# Mutating a nanobody against a probable lactoylglutathione lyase

The target, a probable lactoylglutathione lyase: MFLLHTMIRVGDLDKSLQFYCDILGMNLLRKKDYPSGEFTLAFVGYGKESENAVIELTHNWGTDKYDLGNGFGHIALGVEDIYSTCDKIRDKGGKVVREPGPMKHGTTVIAFVEDPDGYKIELIQTSSKKD

The starting binder, a 120-residue nanobody: QVKLQQSGGGLVQPGGSLRLSCAASESISKYNLVGWYRQAPGNQRELVATITRKDKAYYADSVKGRFTISRDNAKNTVYLQMNNLEPGDTAVYYCNLKLLLGIDDKIDYWGQGTQVTVSS

Computed backbone of the complex, before any changes:
Amino acid sequence: MFLLHTMIRVGDLDKSLQFYCDILGMNLLRKKDYPSGEFTLAFVGYGKESENAVIELTHNWGTDKYDLGNGFGHIALGVEDIYSTCDKIRDKGGKVVREPGPMKHGTTVIAFVEDPDGYKIELIQTSSKKD
Amino acid sequence: QVKLQQSGGGLVQPGGSLRLSCAASESISKYNLVGWYRQAPGNQRELVATITRKDKAYYADSVKGRFTISRDNAKNTVYLQMNNLEPGDTAVYYCNLKLLLGIDDKIDYWGQGTQVTVSS
């Protein structure tokens, strides 16, 4: 078994594609309308869908907002230089909700950004740069 | 209860055009989706086109590029412009107003139906 994707429901697919593709640098791998179900699916990621887990963006036509609740945490992305990445995300209009810095009880450098629907994206620095 | 009055159907030759209208007895701007469905004899009713409150339009693959949905909120009317009609477009066309109450919970309001026939 291997993980294929995580699905999230989005209220405005164009804004979500701007966030994941233009701001976070993902590729749009596929997108299709399903008129019988009145929804659109889009798949985004950093590599081939056959080799990497991806994010499935589900837009139900006519629904522009969701209650996210308090049970879902985040999706995590590895980054080489988290400080420059957060600067670029802000410059492109992205929302940084936790500034890059070490975890309270460790040395791992993390940040959090927020997508258009309020889904949290954790950034984790994968380089060996430590304070 | 909202009432829907349809007009504009009829007989047309292949390649021809028709414009369907659906007038509502109340504002259509409160509905999440406003659209058109069709049903040919022996077939299930299928989506043709729908438009959101933010004017995003969606179409069945079989009508993309030929049909255009629009609305006039001031007249409480939704329209379907049908161009380059084909025999396969022959059906009863129904306008629909949809309230989405939750992920699996909705209310549909239907017009009376308008026959469209495409034949040589």
């Amino acid at each position: 078994m291997f993980l294929l994707h995580t699905m999230i429901r989005v209220g405005d697919l164009d804004k979500s594609l701007q966030f994941y593709c233009d701001i976070l640098g993902m590729n749009l791998l596929r997108k299709k309308d399903y008129p019988s179900g009145e929804f659109t699916l889009a798949f985004v990621g950093y590599g081939k869908e056959s080799e990497n887990a991806v994010i499935e963006l589900t837009h139900n036509w006519g629904t522009d907002k969701y209650d996210l609740g308090n049970g879902f945490g985040h999706i995590a992305l590895g980054v080489e230089d988290i400080y420059s990445t957060c600067d670029k995300i802000r410059d492109k209009g992205g929302k940084v909700v936790r500034e890059p810095g070490p975890m309270k009880h460790g040395t791992t450098v993390i940040a959090f950004v927020e997508d258009p629907d309020g889904y949290k994206i954790e950034l984790i620095q994968t380089s060996s740069k430590k304070d | 209860q909202v009432k829907l009055q349809q007009s504009g159907g009829g007989l047309v030759q292949p390649g021809g055009s028709l414009r369907l209208s659906c007038a509502a007895s109340e504002s259509i701007s409160k509905y999440n989706l406003v659209g058109w469905y069709r049903q040919a004899p022996g077939n299930q009713r299928e989506l043709v086109a729908t438009i959101t409150r933010k004017d995003k339009a969606y179409y069945a693959d079989s009508v993309k590029g030929r049909f255009t949905i629009s609305r006039d909120n001031a007249k409480n009317t939704v329209y379907l412009q049908m161009n380059n009609l084909e025999p396969g477009d022959t059906a009863v066309y129904y306008c629909n107003l949809k309230l989405l109450l939750g992920i699996d919970d909705k209310i549909d309001y239907w017009g009376q139906g308008t026959q469209v026939t495409v034949s040589s």

The site combines target strand residues, including Glu38 and His59, with loop residues, including Pro35, Trp61, Gly62 and Thr63. At the start, binder Leu33, Leu47, Thr50 and Tyr58 lie against Trp61, and binder Tyr37 hydrogen-bonds to Glu38. Numbering is sequential along each chain and follows no antibody scheme.

All structures and binding outcomes here are computer predictions, not measurements. Each variant is compared with the working design, the best one so far.

## T52E

Problem: Binder Thr52, in CDR2, only grazes target Gly62. How would you describe the impact of T52E on binding?

Solution: Positive, the prediction says, and this variant becomes the working design. Glu52 hydrogen-bonds to target His59 and the Gly62 backbone, while binder Asn32 settles against Gly62. The longer side chain probably reaches partners that threonine could not.

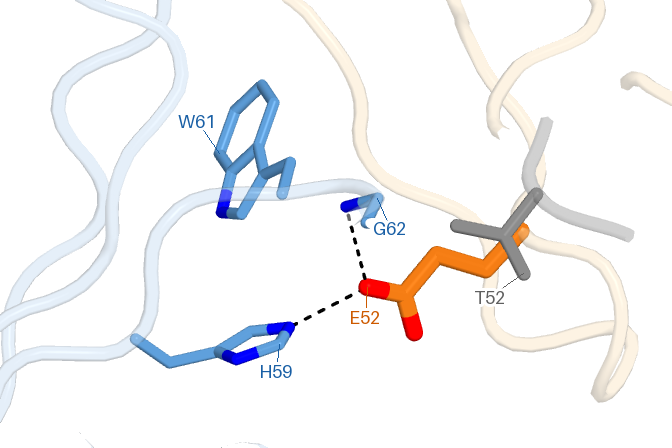
T52E near target His59, Trp61 and Gly62, with the old side chain gray, the new one orange and target residues blue. Dashes in these pictures mark polar contacts in a single prediction; the text counts only contacts that most of the models share.

## Y58K

Problem: Binder Tyr58, in CDR2, rests on target Trp61 and now hydrogen-bonds to His59. Where does the Y58K variant stand relative to the working design?

Solution: Far behind in predicted binding, with no reliable pose. A flexible, charged lysine is probably a poor substitute for a flat ring against tryptophan.

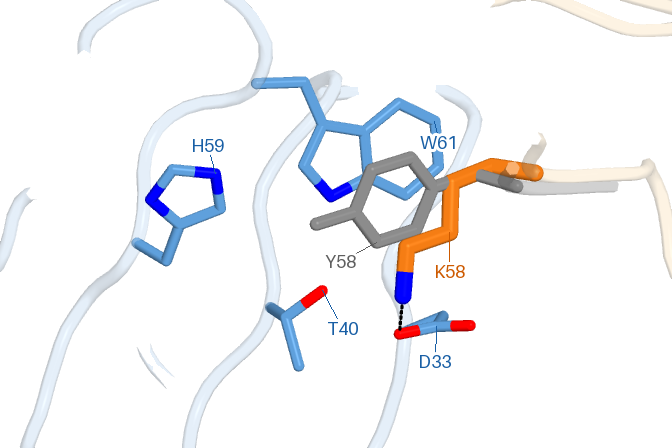
Y58K beside target Asp33, Thr40, His59 and Trp61.

## Y58D

Problem: Aspartate brings the opposite charge to binder Tyr58's place by target His59 and Trp61. Is Y58D better, worse or the same for binding?

Solution: Much worse, as modelled, and its placement is uncertain. Since both charges fare badly, the lost ring is the likelier cause.

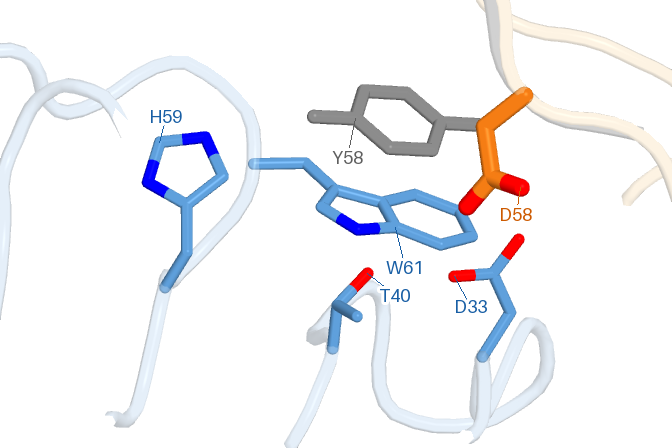
Y58D laid onto the earlier design's pose, with target Asp33, Thr40, His59 and Trp61.

## Y58V

Problem: Valine offers target Trp61 a small hydrophobic partner in place of binder Tyr58. Should you expect Y58V to leave binding intact, or change it?

Solution: Expect a large change for the worse. No convincing pose emerges, suggesting that hydrophobicity without tyrosine's reach and shape is insufficient.

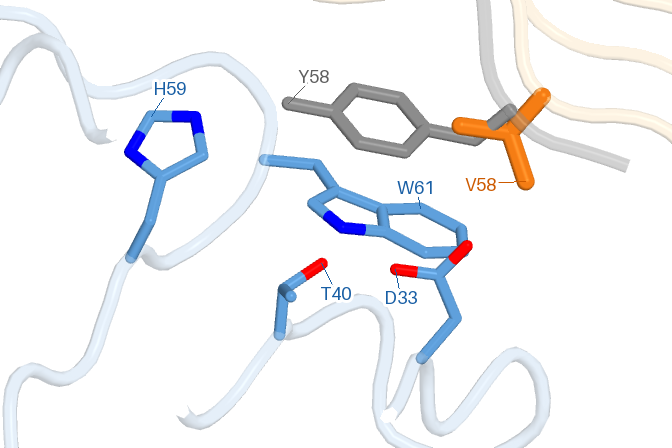
Y58V near target Asp33, Thr40, His59 and Trp61.

## L33Q

Problem: Binder Leu33, in CDR1, nestles against target Trp61 and Gly62. What impact does L33Q have on binding?

Solution: A strongly negative one is predicted, with no dependable pose. A polar amide may be ill suited to the surface that leucine covered.

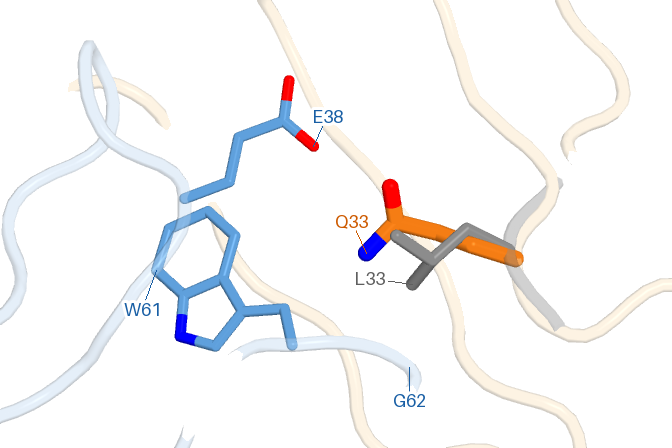
L33Q overlaid on the earlier design's pose, with target Glu38, Trp61 and Gly62.

## Y58A

Problem: Alanine trims binder Tyr58, the partner of target His59 and Trp61, to a methyl group. Where does Y58A stand against the working design?

Solution: Far behind, by computation, and the model cannot dock it with confidence. A methyl presumably leaves much of Trp61's former contact surface bare.

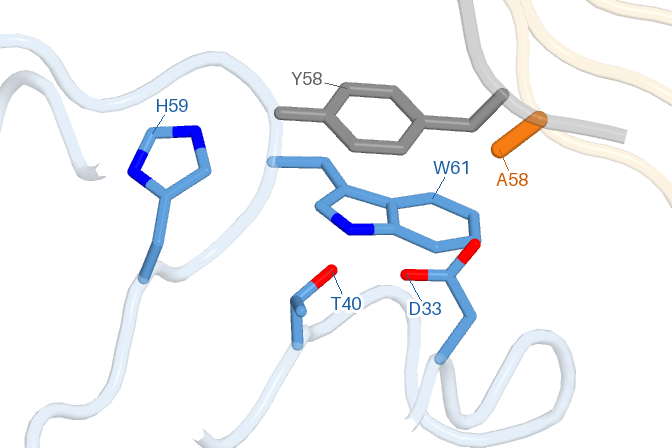
Y58A with target Asp33, Thr40, His59 and Trp61.

## Y58T

Problem: Binder Tyr58 meets target His59 and Trp61, and threonine shares its hydroxyl group. Is Y58T better, worse or the same?

Solution: Much worse in predicted binding, without a trustworthy pose. Threonine's hydroxyl sits close to the backbone and probably cannot stand in for one carried on a ring.

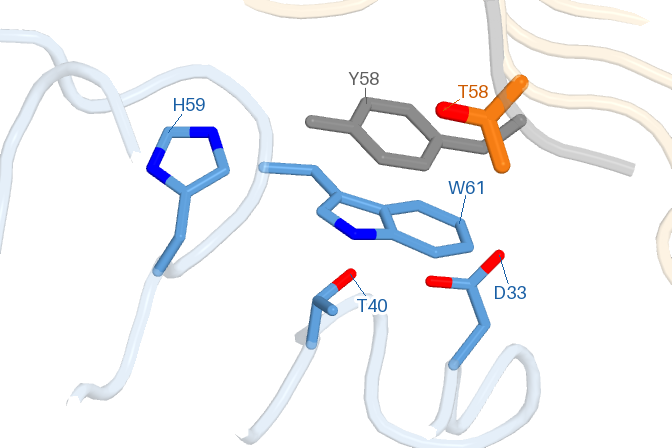
Y58T beside target Asp33, Thr40, His59 and Trp61.

## L33Y

Problem: Tyrosine puts an aromatic ring where binder Leu33 touches target Trp61 and Gly62. Should L33Y leave binding intact, or change it?

Solution: Change it, greatly for the worse, according to the model, which finds no firm pose. Taken with L33Q, this suggests a snug space suited to a compact, nonpolar side chain.

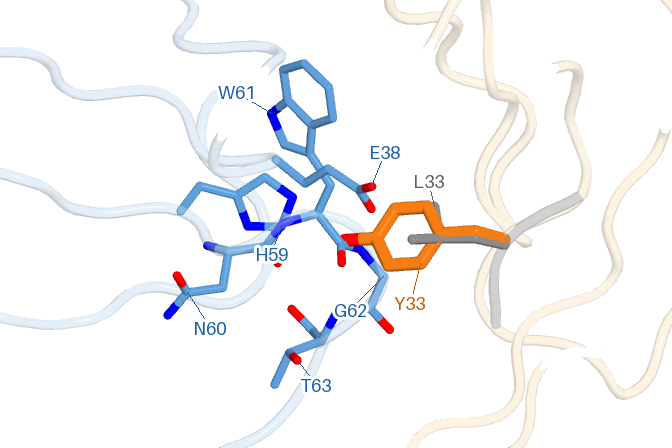
L33Y laid onto the earlier design's pose, with target Glu38, His59, Asn60, Trp61, Gly62 and Thr63.

## N32T

Problem: Binder Asn32, in CDR1, lies against target Gly62 and hydrogen-bonds to its backbone. How would you describe the impact of N32T?

Solution: Very negative for predicted binding, with the pose left unresolved. Shorter, branched threonine may be unable to reproduce the amide's backbone bond.

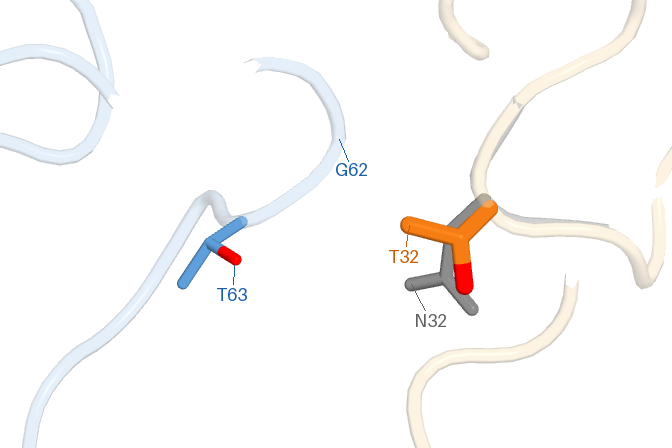
N32T overlaid on the earlier design's pose, with target Gly62 and Thr63.

## Y58H

Problem: Histidine supplies a smaller aromatic ring where binder Tyr58 contacts target His59 and Trp61. Where does Y58H stand against the working design?

Solution: Behind in predicted binding, though by less than the earlier substitutions here. His58 still lies on Trp61, and binder Glu52 now touches it too, but the bond to His59 is gone. A ring seems to preserve part of tyrosine's contribution.

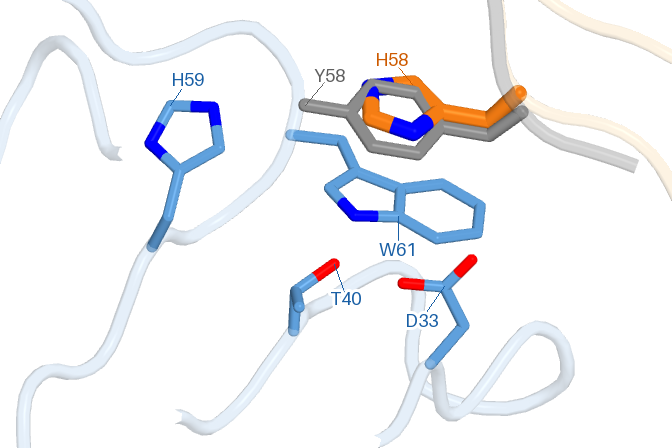
Y58H near target Asp33, Thr40, His59 and Trp61.

## L100K

Problem: Binder Leu100, in CDR3, leans on target Gly62. Is L100K better, worse or the same for binding?

Solution: Better, as predicted, so it joins T52E in the working design. Lys100 keeps the Gly62 contact and adds hydrogen bonds to target Thr63 and the Trp61 backbone. Its hydrocarbon stem probably replaces leucine's packing while its amine reaches the loop's oxygens.

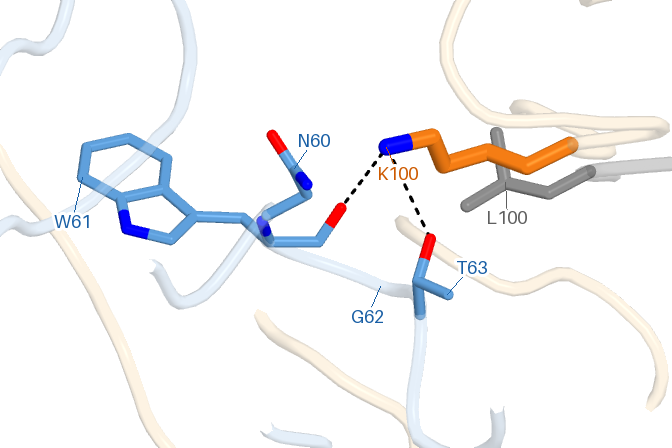
L100K beside target Asn60, Trp61, Gly62 and Thr63.

## K106D

Problem: Binder Lys106, in CDR3, has no lasting contact with the target. Should you expect K106D to leave binding intact, or change it?

Solution: Expect a change for the worse. Asp106 makes no stable contact either, but binder Lys100 loses both hydrogen bonds. The charge reversal may reshape CDR3 or draw Lys100 away from the target.

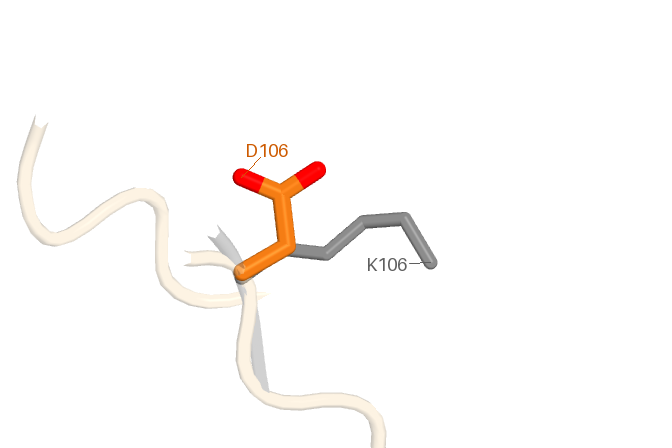
K106D, with no target residue close enough to draw.

## Y58S

Problem: In the current working design, binder Tyr58 rests on target Trp61 without bonding to His59. What impact does Y58S have?

Solution: A severely negative one, in the model, and no credible pose. With no His59 bond to lose, the result points again to the ring's packing.

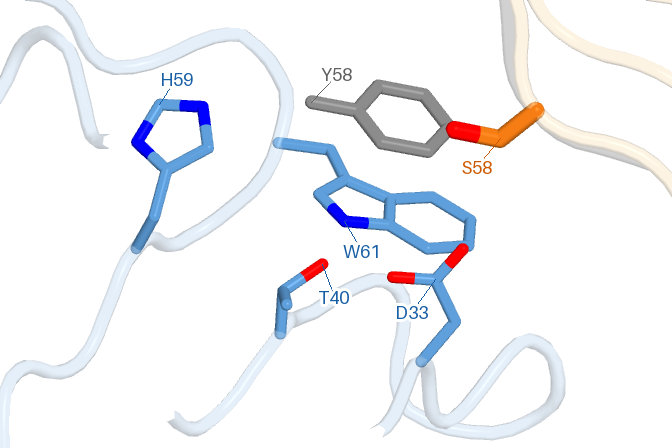
Y58S laid onto the earlier design's pose, with target Asp33, Thr40, His59 and Trp61.

## L101K

Problem: Binder Leu101, in CDR3, makes no persistent target contact. Where does L101K stand relative to the working design?

Solution: Ahead in predicted binding, and it is kept alongside T52E/L100K. Lys101 also has no regular partner on the target, so contacts do not explain the gain.

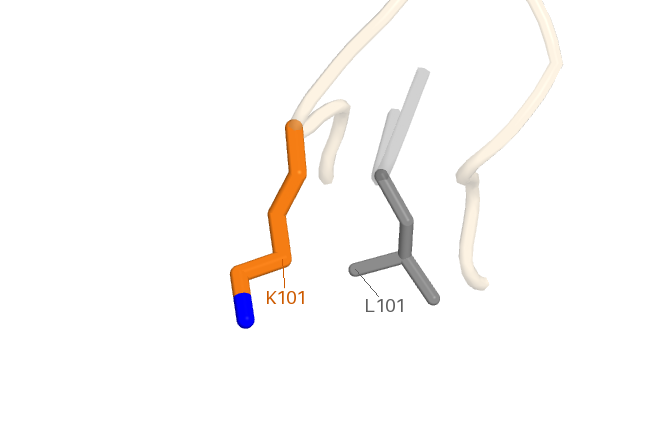
L101K, with no target residue near enough to show.

## Y58T on T52E/L100K/L101K

Problem: Binder Tyr58 still lies on target Trp61, but CDR3 now carries two new lysines. Is Y58T better, worse or the same in this setting?

Solution: Much worse, by prediction. Thr58 does touch Trp61, and binder Glu52, Lys54 and Lys98 gain contacts with target Trp61, Asp64 and Glu38, respectively. However, binder Lys100 loses its hold on Gly62 and Thr63. Tyrosine's ring may help seat the whole nanobody.

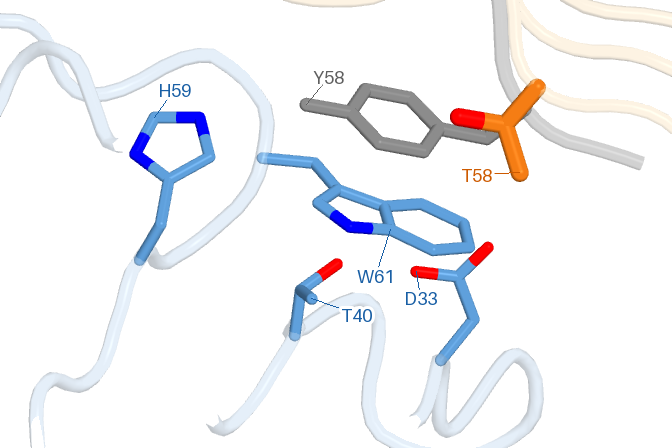
Y58T with target Asp33, Thr40, His59 and Trp61.

## D104N

Problem: Binder Asp104, in CDR3, has no consistent target partner. Should D104N leave binding intact, or change it?

Solution: Leave it about intact, the model suggests, and the working design keeps Asp104. Asn104 forms no lasting contact either, so this charge probably matters little.

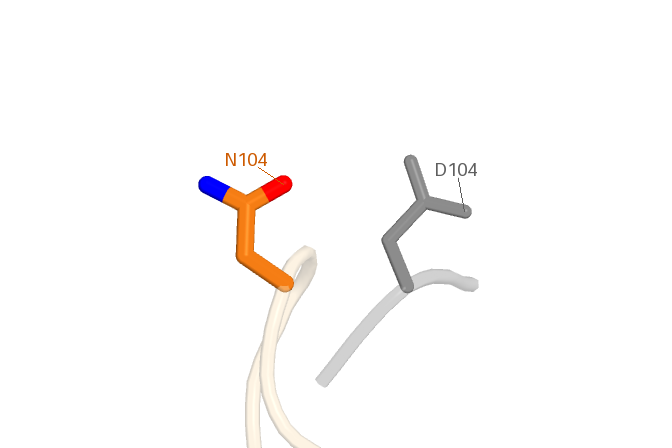
D104N, with the old binder laid onto the new pose and no target residue close enough to draw.

## The resulting design

The best design overall carries T52E/L100K/L101K: QVKLQQSGGGLVQPGGSLRLSCAASESISKYNLVGWYRQAPGNQRELVATIERKDKAYYADSVKGRFTISRDNAKNTVYLQMNNLEPGDTAVYYCNLKLKKGIDDKIDYWGQGTQVTVSS

Its predicted binding is far better than the starting nanobody's, although confidence in the modelled interface is only moderate.

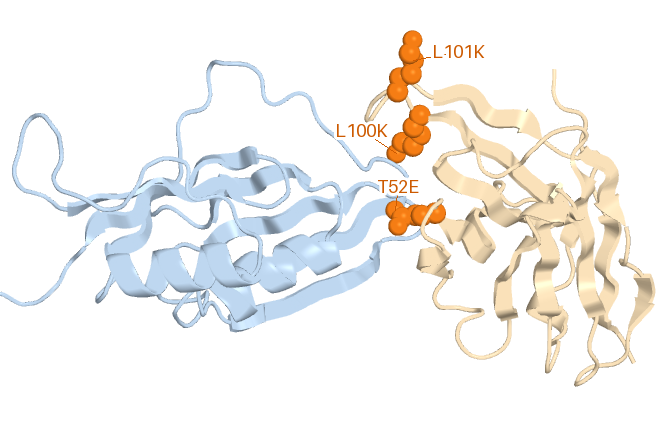
The whole final complex, with the target pale blue, the binder pale orange and side chains that differ from the start as orange spheres.

## What this target wants from a binder

The predictions favor close packing around target Trp61. Binder position 58 does best with tyrosine: histidine costs some predicted binding, and every nonaromatic replacement tried costs much more. Position 33 prefers leucine to polar glutamine or bulky tyrosine.

Around that core, the predictions favor polar side chains that reach the target's His59 to Thr63 stretch, including its backbone: binder Asn32, Glu52 and Lys100. Lysine is also preferred to leucine at binder position 101, for reasons that remain unclear.

Other modelled contacts were not tested by mutation. Binder Leu47 and Thr50 touch target Trp61, Tyr37 bonds to target Glu38, and Ile103 lies against target Arg9 and Tyr66. Binder Lys54 and Lys56 form salt bridges with target Asp12 and Asp14, respectively, although Lys56 also sits near the like charge of target Lys31.

The predictions argue against removing the ring at binder position 58, disturbing the fit at 32 or 33, and placing aspartate at 106, which appears to unsettle the interface without being part of it.